Biochemist: An exposed tryptophan sits just ahead of the cysteine pair in our target, a thioredoxin family protein from Betaproteobacteria. We start with a 72-residue minibinder.

Target: MNHAPQGDLAPVTVVCLCAEWCGVCRDYVQAFRQVQERIPHARMIWIDVEDEADLLHPLEVENFPTVLIAVDGRPRFFGPLRPQLETLERLIRAQMTAADPSPLSDRSVSELADRILAAKART

Starting binder: NDEDLDPWERQQIIFAHLGLVKEKYLRAARENPGLTEEEALREFRKKRRELFQVAEKMGDIDEALAYVRKAL

Structure prediction before any mutation:
Amino acid sequence: MNHAPQGDLAPVTVVCLCAEWCGVCRDYVQAFRQVQERIPHARMIWIDVEDEADLLHPLEVENFPTVLIAVDGRPRFFGPLRPQLETLERLIRAQMTAADPSPLSDRSVSELADRILAAKART
Amino acid sequence: NDEDLDPWERQQIIFAHLGLVKEKYLRAARENPGLTEEEALREFRKKRRELFQVAEKMGDIDEALAYVRKAL
Repeated sequence: MNHAPQGDLAPVTVVCLCAEWCGVCRDYVQAFRQVQERIPHARMIWIDVEDEADLLHPLEVENFPTVLIAVDGRPRFFGPLRPQLETLERLIRAQMTAADPSPLSDRSVSELADRILAAKART
Repeated sequence: NDEDLDPWERQQIIFAHLGLVKEKYLRAARENPGLTEEEALREFRKKRRELFQVAEKMGDIDEALAYVRKAL
């Protein structure tokens, strides 16, 4: 059906890679969830690197939090981020409104994004 | 309070020192044909968790770093 409601915005996925043993991560979870309320269109995914080690392999996450943002299935940001609500919100909105987006060309990041999106697409 | 580090800033400094510990584990794999880099990284990640959980709770950053450096 060509007239089924189309997404008004490209799908946006925001992944936080963190570890429960890290106090900064434990303190950040609430801010991450609050961003979901401010940006209802974004799919916010929290991944514990200990619980999902096989999913992340071979990528080694060295800092927490590390954030991956994909728009329309293509990674636009991957890197460590200061764990603040407004920092994350501003970053996501920048990716959503970029007039001339430049997707990341790093193959390992693209493959990670593909694995995460496939593993979390079940809903 | 310019001299106080917030928890994230303390973490960044501690993780930088854990990078030196990581290199020790990777060097061991390069020098030992019975140990792959993947196996060394798994052992490093266990050690990183153990070191960080203790270092994170120390109130003095210099004490935290001295603790981590014992693994070098």

Structural biologist: That is the target's Trp21, lying between two binder helices. Nothing here is measured: structures and outcomes alike are computed predictions. Replacements are always in the binder, and their contact partners belong to the target.

Biochemist: In helix 2, Arg49 lies against Trp21, and Phe52 against Trp21 and Cys22. Which binds more tightly, the start or a mutant with Arg49 to Met and Phe52 to Tyr?

Structural biologist: The mutant is predicted to, and becomes the running best. Both residues keep their partners, so contacts don't explain the gain. Methionine's flexible, nonpolar chain may suit the indole, but either replacement could be responsible.

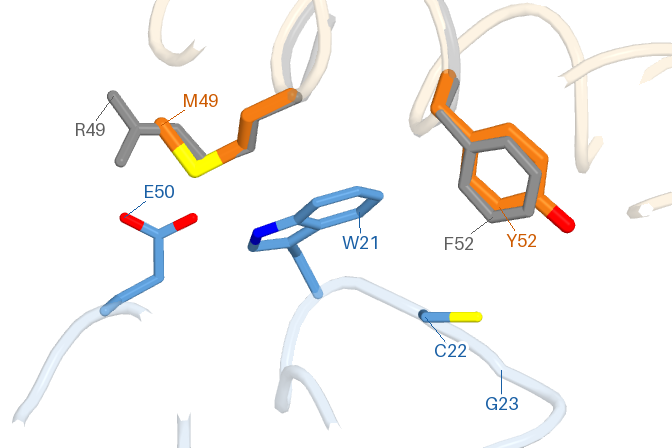
Arg49 to Met and Phe52 to Tyr near the target's Trp21 and Cys22, with old side chains gray, new ones orange and target residues blue. Here and below, any dashes link polar atoms that lie close in one sampled model; some don't hold up in repeat predictions, and the text doesn't count them.

Biochemist: Would you keep Gln12 to Ile, Lys22 to Asn, Phe44 to Thr and Arg48 to Tyr? Gln12 grazes Asn63 and Phe64, Lys22 pairs with Glu62, and Phe44 has no steady partner. Arg48 packs against Trp21 and hydrogen-bonds to Val61's backbone.

Structural biologist: Drop them; predicted binding suffers badly. No reliable pose emerges. Removing two positive charges beside an acidic loop is a plausible cause.

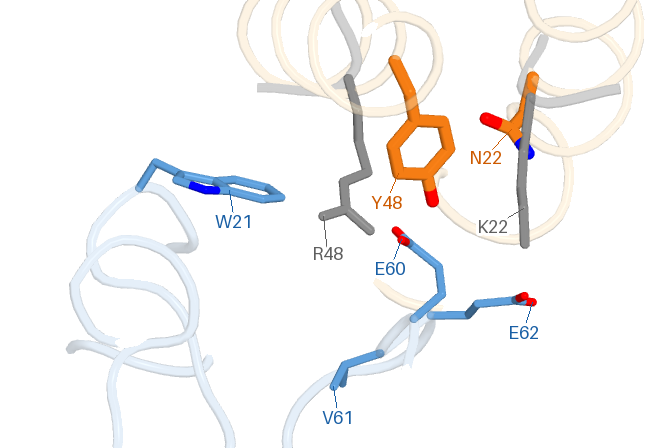
Arg48 to Tyr and Lys22 to Asn, superimposed on the earlier pose, near the target's Trp21, Val61 and Glu62.

Biochemist: What is your verdict on Phe15 to Leu with Met49 back to Arg? Helix 1's Phe15 touches Trp21, Asn63 and Phe64; Met49 touches Trp21.

Structural biologist: Neutral; predicted binding is about flat, so the running best stays. Leu15 retains Trp21 and Phe64, while Arg49 touches Trp21 and pairs with Glu50. Position 15 apparently needn't be aromatic, though the replacements could offset each other.

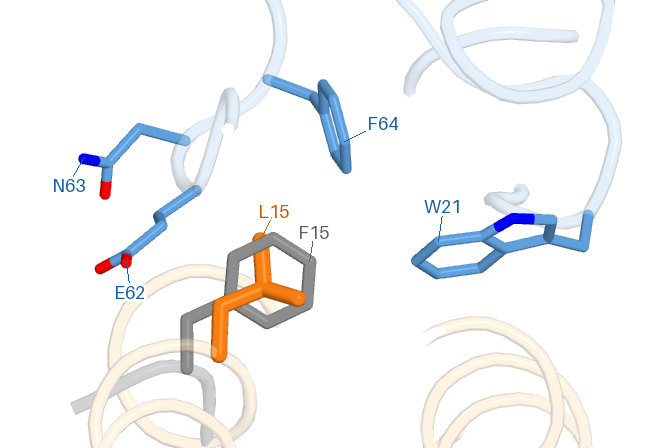
Phe15 to Leu beside the target's Trp21, Asn63 and Phe64.

Biochemist: Is Glu9 to Tyr with Lys22 to Trp an improvement? The old residues form salt bridges with Arg82 and Glu62, respectively.

Structural biologist: No, a predicted step backward. Tyr9 finds no steady partner, Trp22 only brushes Glu60, and the binder's Asp6 also loses its bridge to Arg82. Uncharged rings seem poor substitutes for these charge pairs.

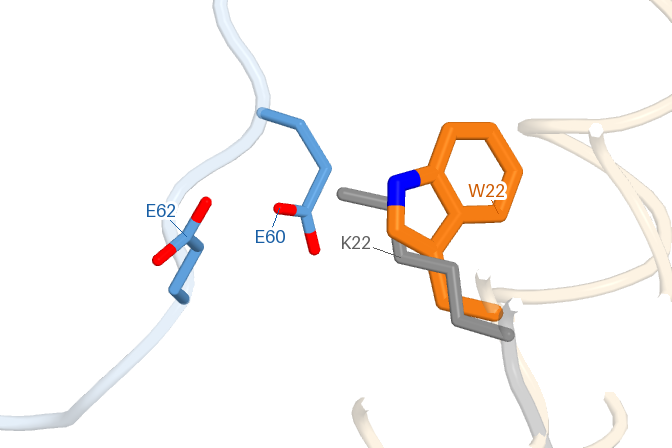
Lys22 to Trp near the target's Glu60 and Glu62.

Biochemist: Assume Gln11 to Leu, Lys22 to Asp, Phe44 to Tyr and Glu56 to Gln. Gln11 packs against Cys22 and Val24 and hydrogen-bonds to Phe64's backbone; Glu56 bonds to Gly23's. Lys22 pairs with Glu62, and Phe44 is unengaged. Is binding predicted to drop?

Structural biologist: Yes, steeply, leaving no trustworthy pose. Leucine's side chain cannot hydrogen-bond, and Asp22 would face a like charge; either could contribute.

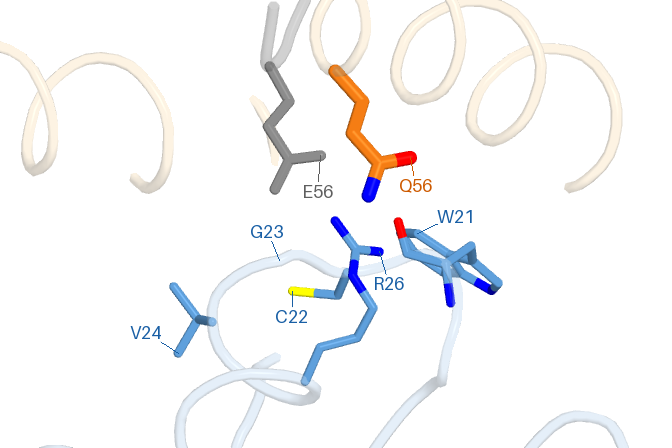
Glu56 to Gln, overlaid on the earlier pose, near the target's Gly23 and Arg26.

Biochemist: Phe15 contacts Trp21, Asn63 and Phe64, and Glu38 rests on His57. Which binds more tightly, the running best or Phe15 to Trp with Glu38 to Ser?

Structural biologist: The running best, by prediction. Trp15 adds Glu62 to its contacts, while Ser38 lets go of His57. The bigger ring may fit poorly, or the lost contact may matter more.

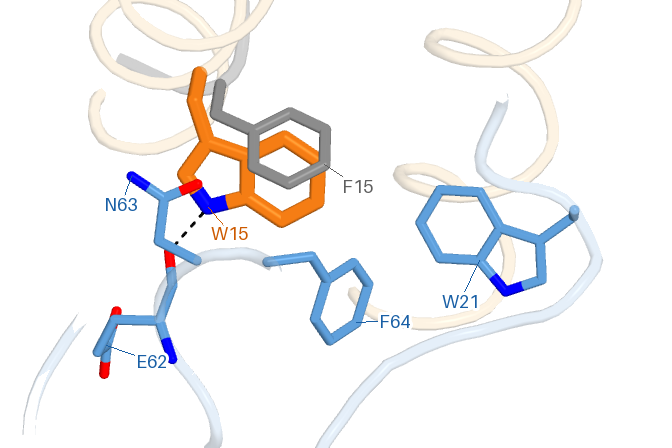
Phe15 to Trp among the target's Trp21, Glu62, Asn63 and Phe64.

Biochemist: Keep or drop Gln12 to Val with Phe44 to Arg? Gln12 skims Asn63 and Phe64, and Phe44 has no lasting target contact.

Structural biologist: Drop it; modelled binding suffers. Arg44 bridges to both Glu60 and Glu62, and Val12 just brushes Asn63, so contacts don't explain the loss. Perhaps Phe44 supports the binder's own fold.

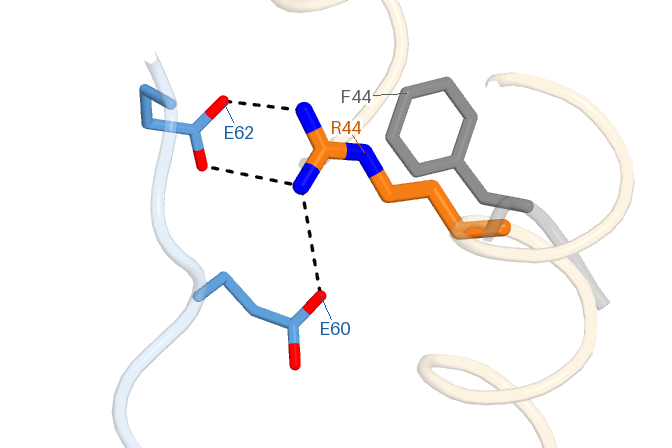
Phe44 to Arg beside the target's Glu60 and Glu62.

Biochemist: Your verdict on Gln11 to Asp with Tyr52 to Glu? Both old residues touch Cys22; Gln11 also holds Val24 and Phe64's backbone, and Tyr52 meets Trp21.

Structural biologist: Unfavourable; predicted binding goes down. Asp11 loses the hydrogen bond and hardly reaches Cys22 or Val24, while Glu52 keeps only Trp21. Carboxylates probably suit this nonpolar patch poorly.

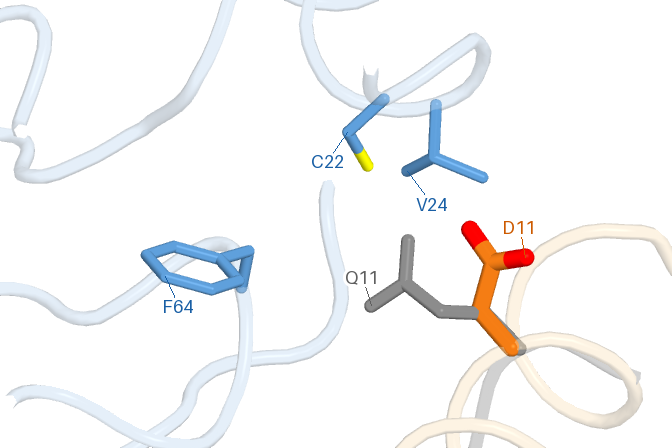
Gln11 to Asp near the target's Cys22, Val24 and Phe64.

Biochemist: Does Gln11 to Phe with Arg48 to Leu improve on the running best? The old residues bond to the backbone at Phe64 and Val61, respectively.

Structural biologist: No, it is a large predicted step backward, without a credible pose. Neither new side chain can hydrogen-bond, which may leave that target loop unanchored.

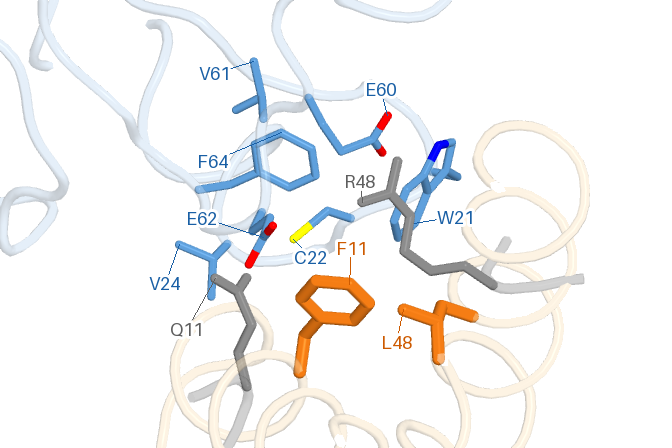
Gln11 to Phe and Arg48 to Leu, placed on the earlier pose, near the target's Trp21, Val61 and Phe64.

Biochemist: Suppose Glu38 to Asp, Leu41 to Glu, Arg48 to Tyr and Gln53 to Val. Glu38 touches His57, Leu41 grazes Glu60, and the other two lie against Trp21, with Arg48 also bonding to Val61. Is binding expected to drop?

Structural biologist: Yes, sharply. Asp38 and Glu41 have no stable partners. Val53 and Tyr48 still meet Trp21, and Tyr48 bonds to Glu62's backbone instead. Making the binder more negative near the target's acidic residues probably hurts.

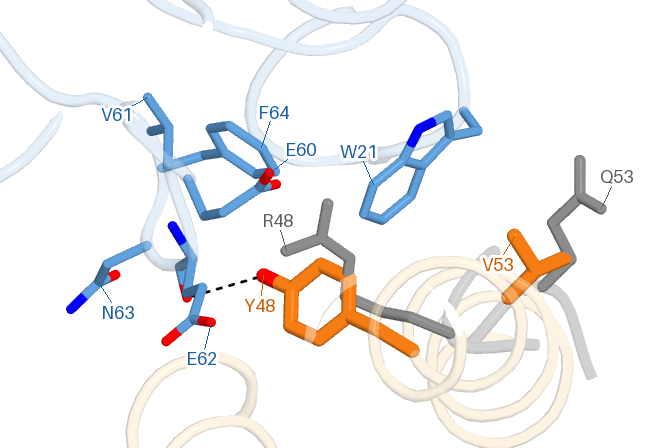
Arg48 to Tyr and Gln53 to Val around the target's Trp21, Val61 and Glu62.

Biochemist: Gln11 bonds to Phe64's backbone, and Phe15 covers Trp21, Asn63 and Phe64. Which binds more tightly, Gln11 to Lys with Phe15 to Asn, or the running best?

Structural biologist: The running best is predicted to, by far. Lys11 preserves the hydrogen bond, but Asn15 trades its packing for a bond to Glu62's backbone. Lost nonpolar cover is a likely cause, though lysine's charge might contribute.

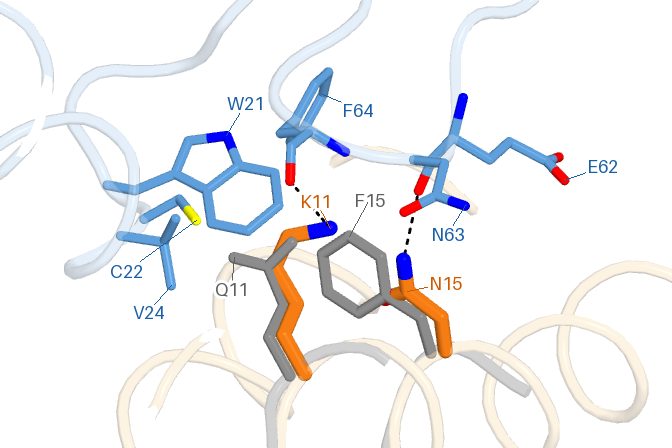
Gln11 to Lys and Phe15 to Asn near the target's Trp21, Glu62 and Phe64.

Biochemist: Would you keep Trp8 to Tyr, Phe15 to Leu, Gly19 to Val and Gln53 to Arg? Trp8 contacts Val24, Arg82 and Pro83; Phe15 contacts Trp21, Asn63 and Phe64. Gly19 has no steady partner, and Gln53 meets Trp21.

Structural biologist: Keep them; predicted binding improves, making this the running best. Tyr8 retains Arg82 and Pro83, and Leu15 retains Trp21 and Phe64. Val19 reaches Glu62, and Arg53 pairs with Glu20 while still touching Trp21. The binder's Arg48 gains a bridge to Glu50, though Glu9 loses Arg82. Added packing and charge pairing may explain it, but no replacement can be singled out.

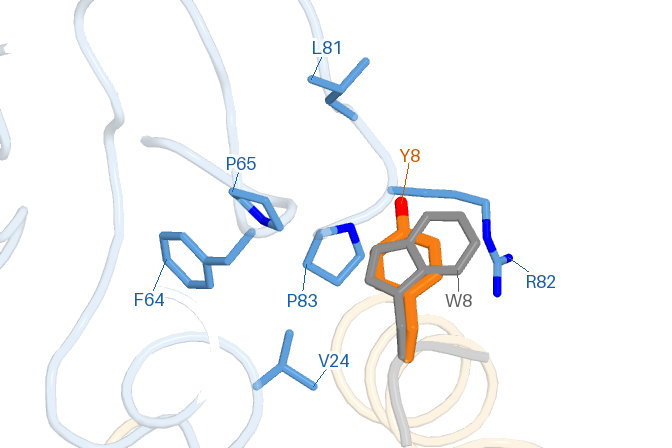
Trp8 to Tyr near the target's Val24, Arg82 and Pro83.

Biochemist: Your verdict on Gln11 to Met, Val19 to Leu, Arg45 to Gly and Glu56 to Met? Gln11 bonds to Phe64, Val19 touches Glu62, and Arg45 pairs with Glu60. Glu56 bonds to Gly23 and now also pairs with Arg26.

Structural biologist: Strongly unfavourable; computed binding falls. Met11 packs against Val24 and Phe64, and Met56 against Trp21, but the polar links vanish. Leu19 and Gly45 scarcely make contact, and the binder's Leu15 slips off Trp21 and Phe64. Nonpolar packing apparently cannot make up for these losses.

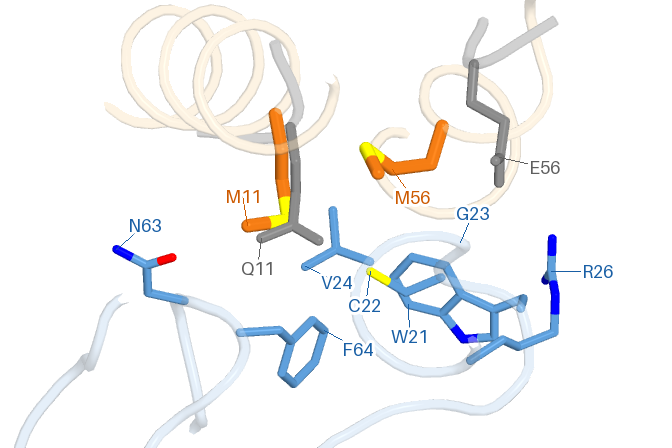
Gln11 to Met and Glu56 to Met near the target's Trp21, Val24, Arg26 and Phe64.

Biochemist: Is Asp6 to Met, Arg45 to Asn, Arg48 to Tyr and Arg53 to Val an improvement? The old residues pair with Arg82, Glu60, Glu50 and Glu20, in that order.

Structural biologist: No, a major predicted setback, with no dependable pose. Removing all those charge pairs together probably costs too much.

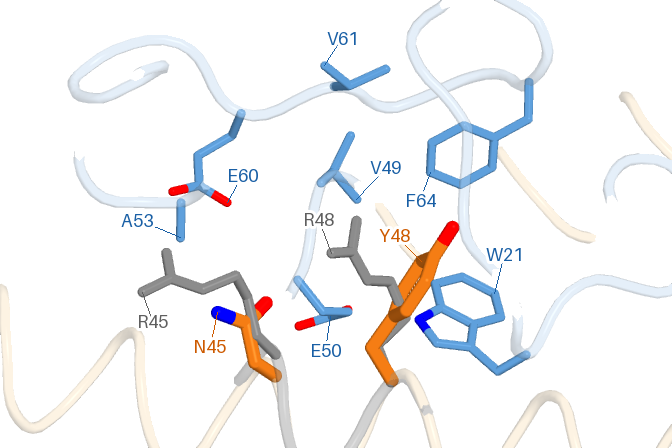
Arg45 to Asn and Arg48 to Tyr, superimposed on the earlier pose, near the target's Trp21, Glu50 and Glu60.

Biochemist: Assume Gln11 to Ser, Leu15 to Val, Tyr52 to Phe and Glu56 to Asp. Gln11 and Leu15 engage Phe64, Leu15 and Tyr52 meet Trp21, and Glu56 holds Gly23 and Arg26. Does predicted binding drop?

Structural biologist: Yes, heavily. Phe52 keeps Trp21 and Cys22, but Ser11, Val15 and Asp56 make only glancing contacts. Similar chemistry seems insufficient when side chains are too short.

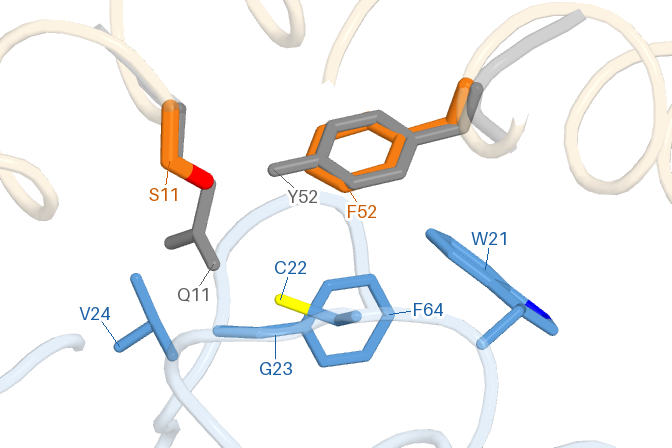
Gln11 to Ser and Tyr52 to Phe near the target's Trp21, Cys22 and Phe64.

Biochemist: Compare the running best with Asp6 to Asn, Glu38 to Phe, Arg48 to Trp and Arg53 to Asn. Asp6 pairs with Arg82, and Glu38 bonds to His57, close to acidic Asp54. The arginines flank Trp21, pairing with Glu50 and Glu20. Which binds more tightly?

Structural biologist: The running best, by a wide predicted margin. Phe38 keeps His57, and Trp48 touches Trp21, Glu62 and Phe64, but Asn6 disengages and Asn53 only grazes Trp21. Losing the salt bridges and Arg48's bond to Val61 likely outweighs the aromatic packing.

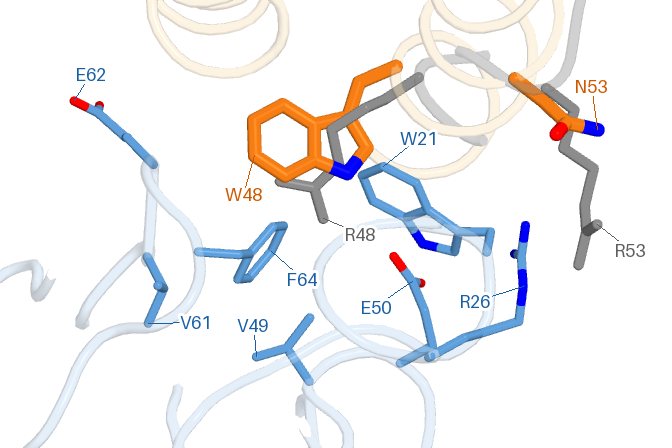
Arg48 to Trp and Arg53 to Asn around the target's Trp21, Glu50 and Glu62.

Biochemist: Which design comes out best overall?

Structural biologist: The one carrying Tyr8, Leu15, Val19, Met49, Tyr52 and Arg53. It has a confidently modelled interface and is predicted to bind better than the start.

Final binder: NDEDLDPYERQQIILAHLVLVKEKYLRAARENPGLTEEEALREFRKKRMELYRVAEKMGDIDEALAYVRKAL

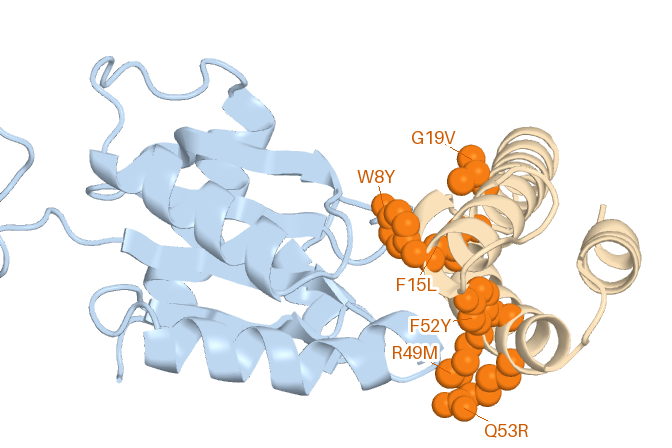
The whole final complex, target pale blue and binder pale orange, with side chains that differ from the start as orange spheres.

Biochemist: What does this target want from a binder?

Structural biologist: The predictions favor surrounding its Trp21 with a sizeable nonpolar residue at binder position 15, methionine or arginine at 49, a ring at 52, and arginines at 48 and 53. They also favor polar side chains long enough to reach its backbone: Gln11 to Phe64, Arg48 to Val61 and Glu56 to Gly23. Every mutant replacing Gln11 or Arg48 fares worse, although neither is ever replaced alone.

Around that centre, the binder's Lys22, Arg45, Arg48 and Arg53 meet the target's Glu62, Glu60, Glu50 and Glu20, while Asp6 and Glu56 meet its Arg82 and Arg26. Binder Tyr8 covers Pro83, and Val19 rests on Glu62. The predictions discourage shortening the backbone anchors, trading charge pairs for nonpolar bulk, and adding acids beside Cys22 or the loop from Glu60 to Glu62.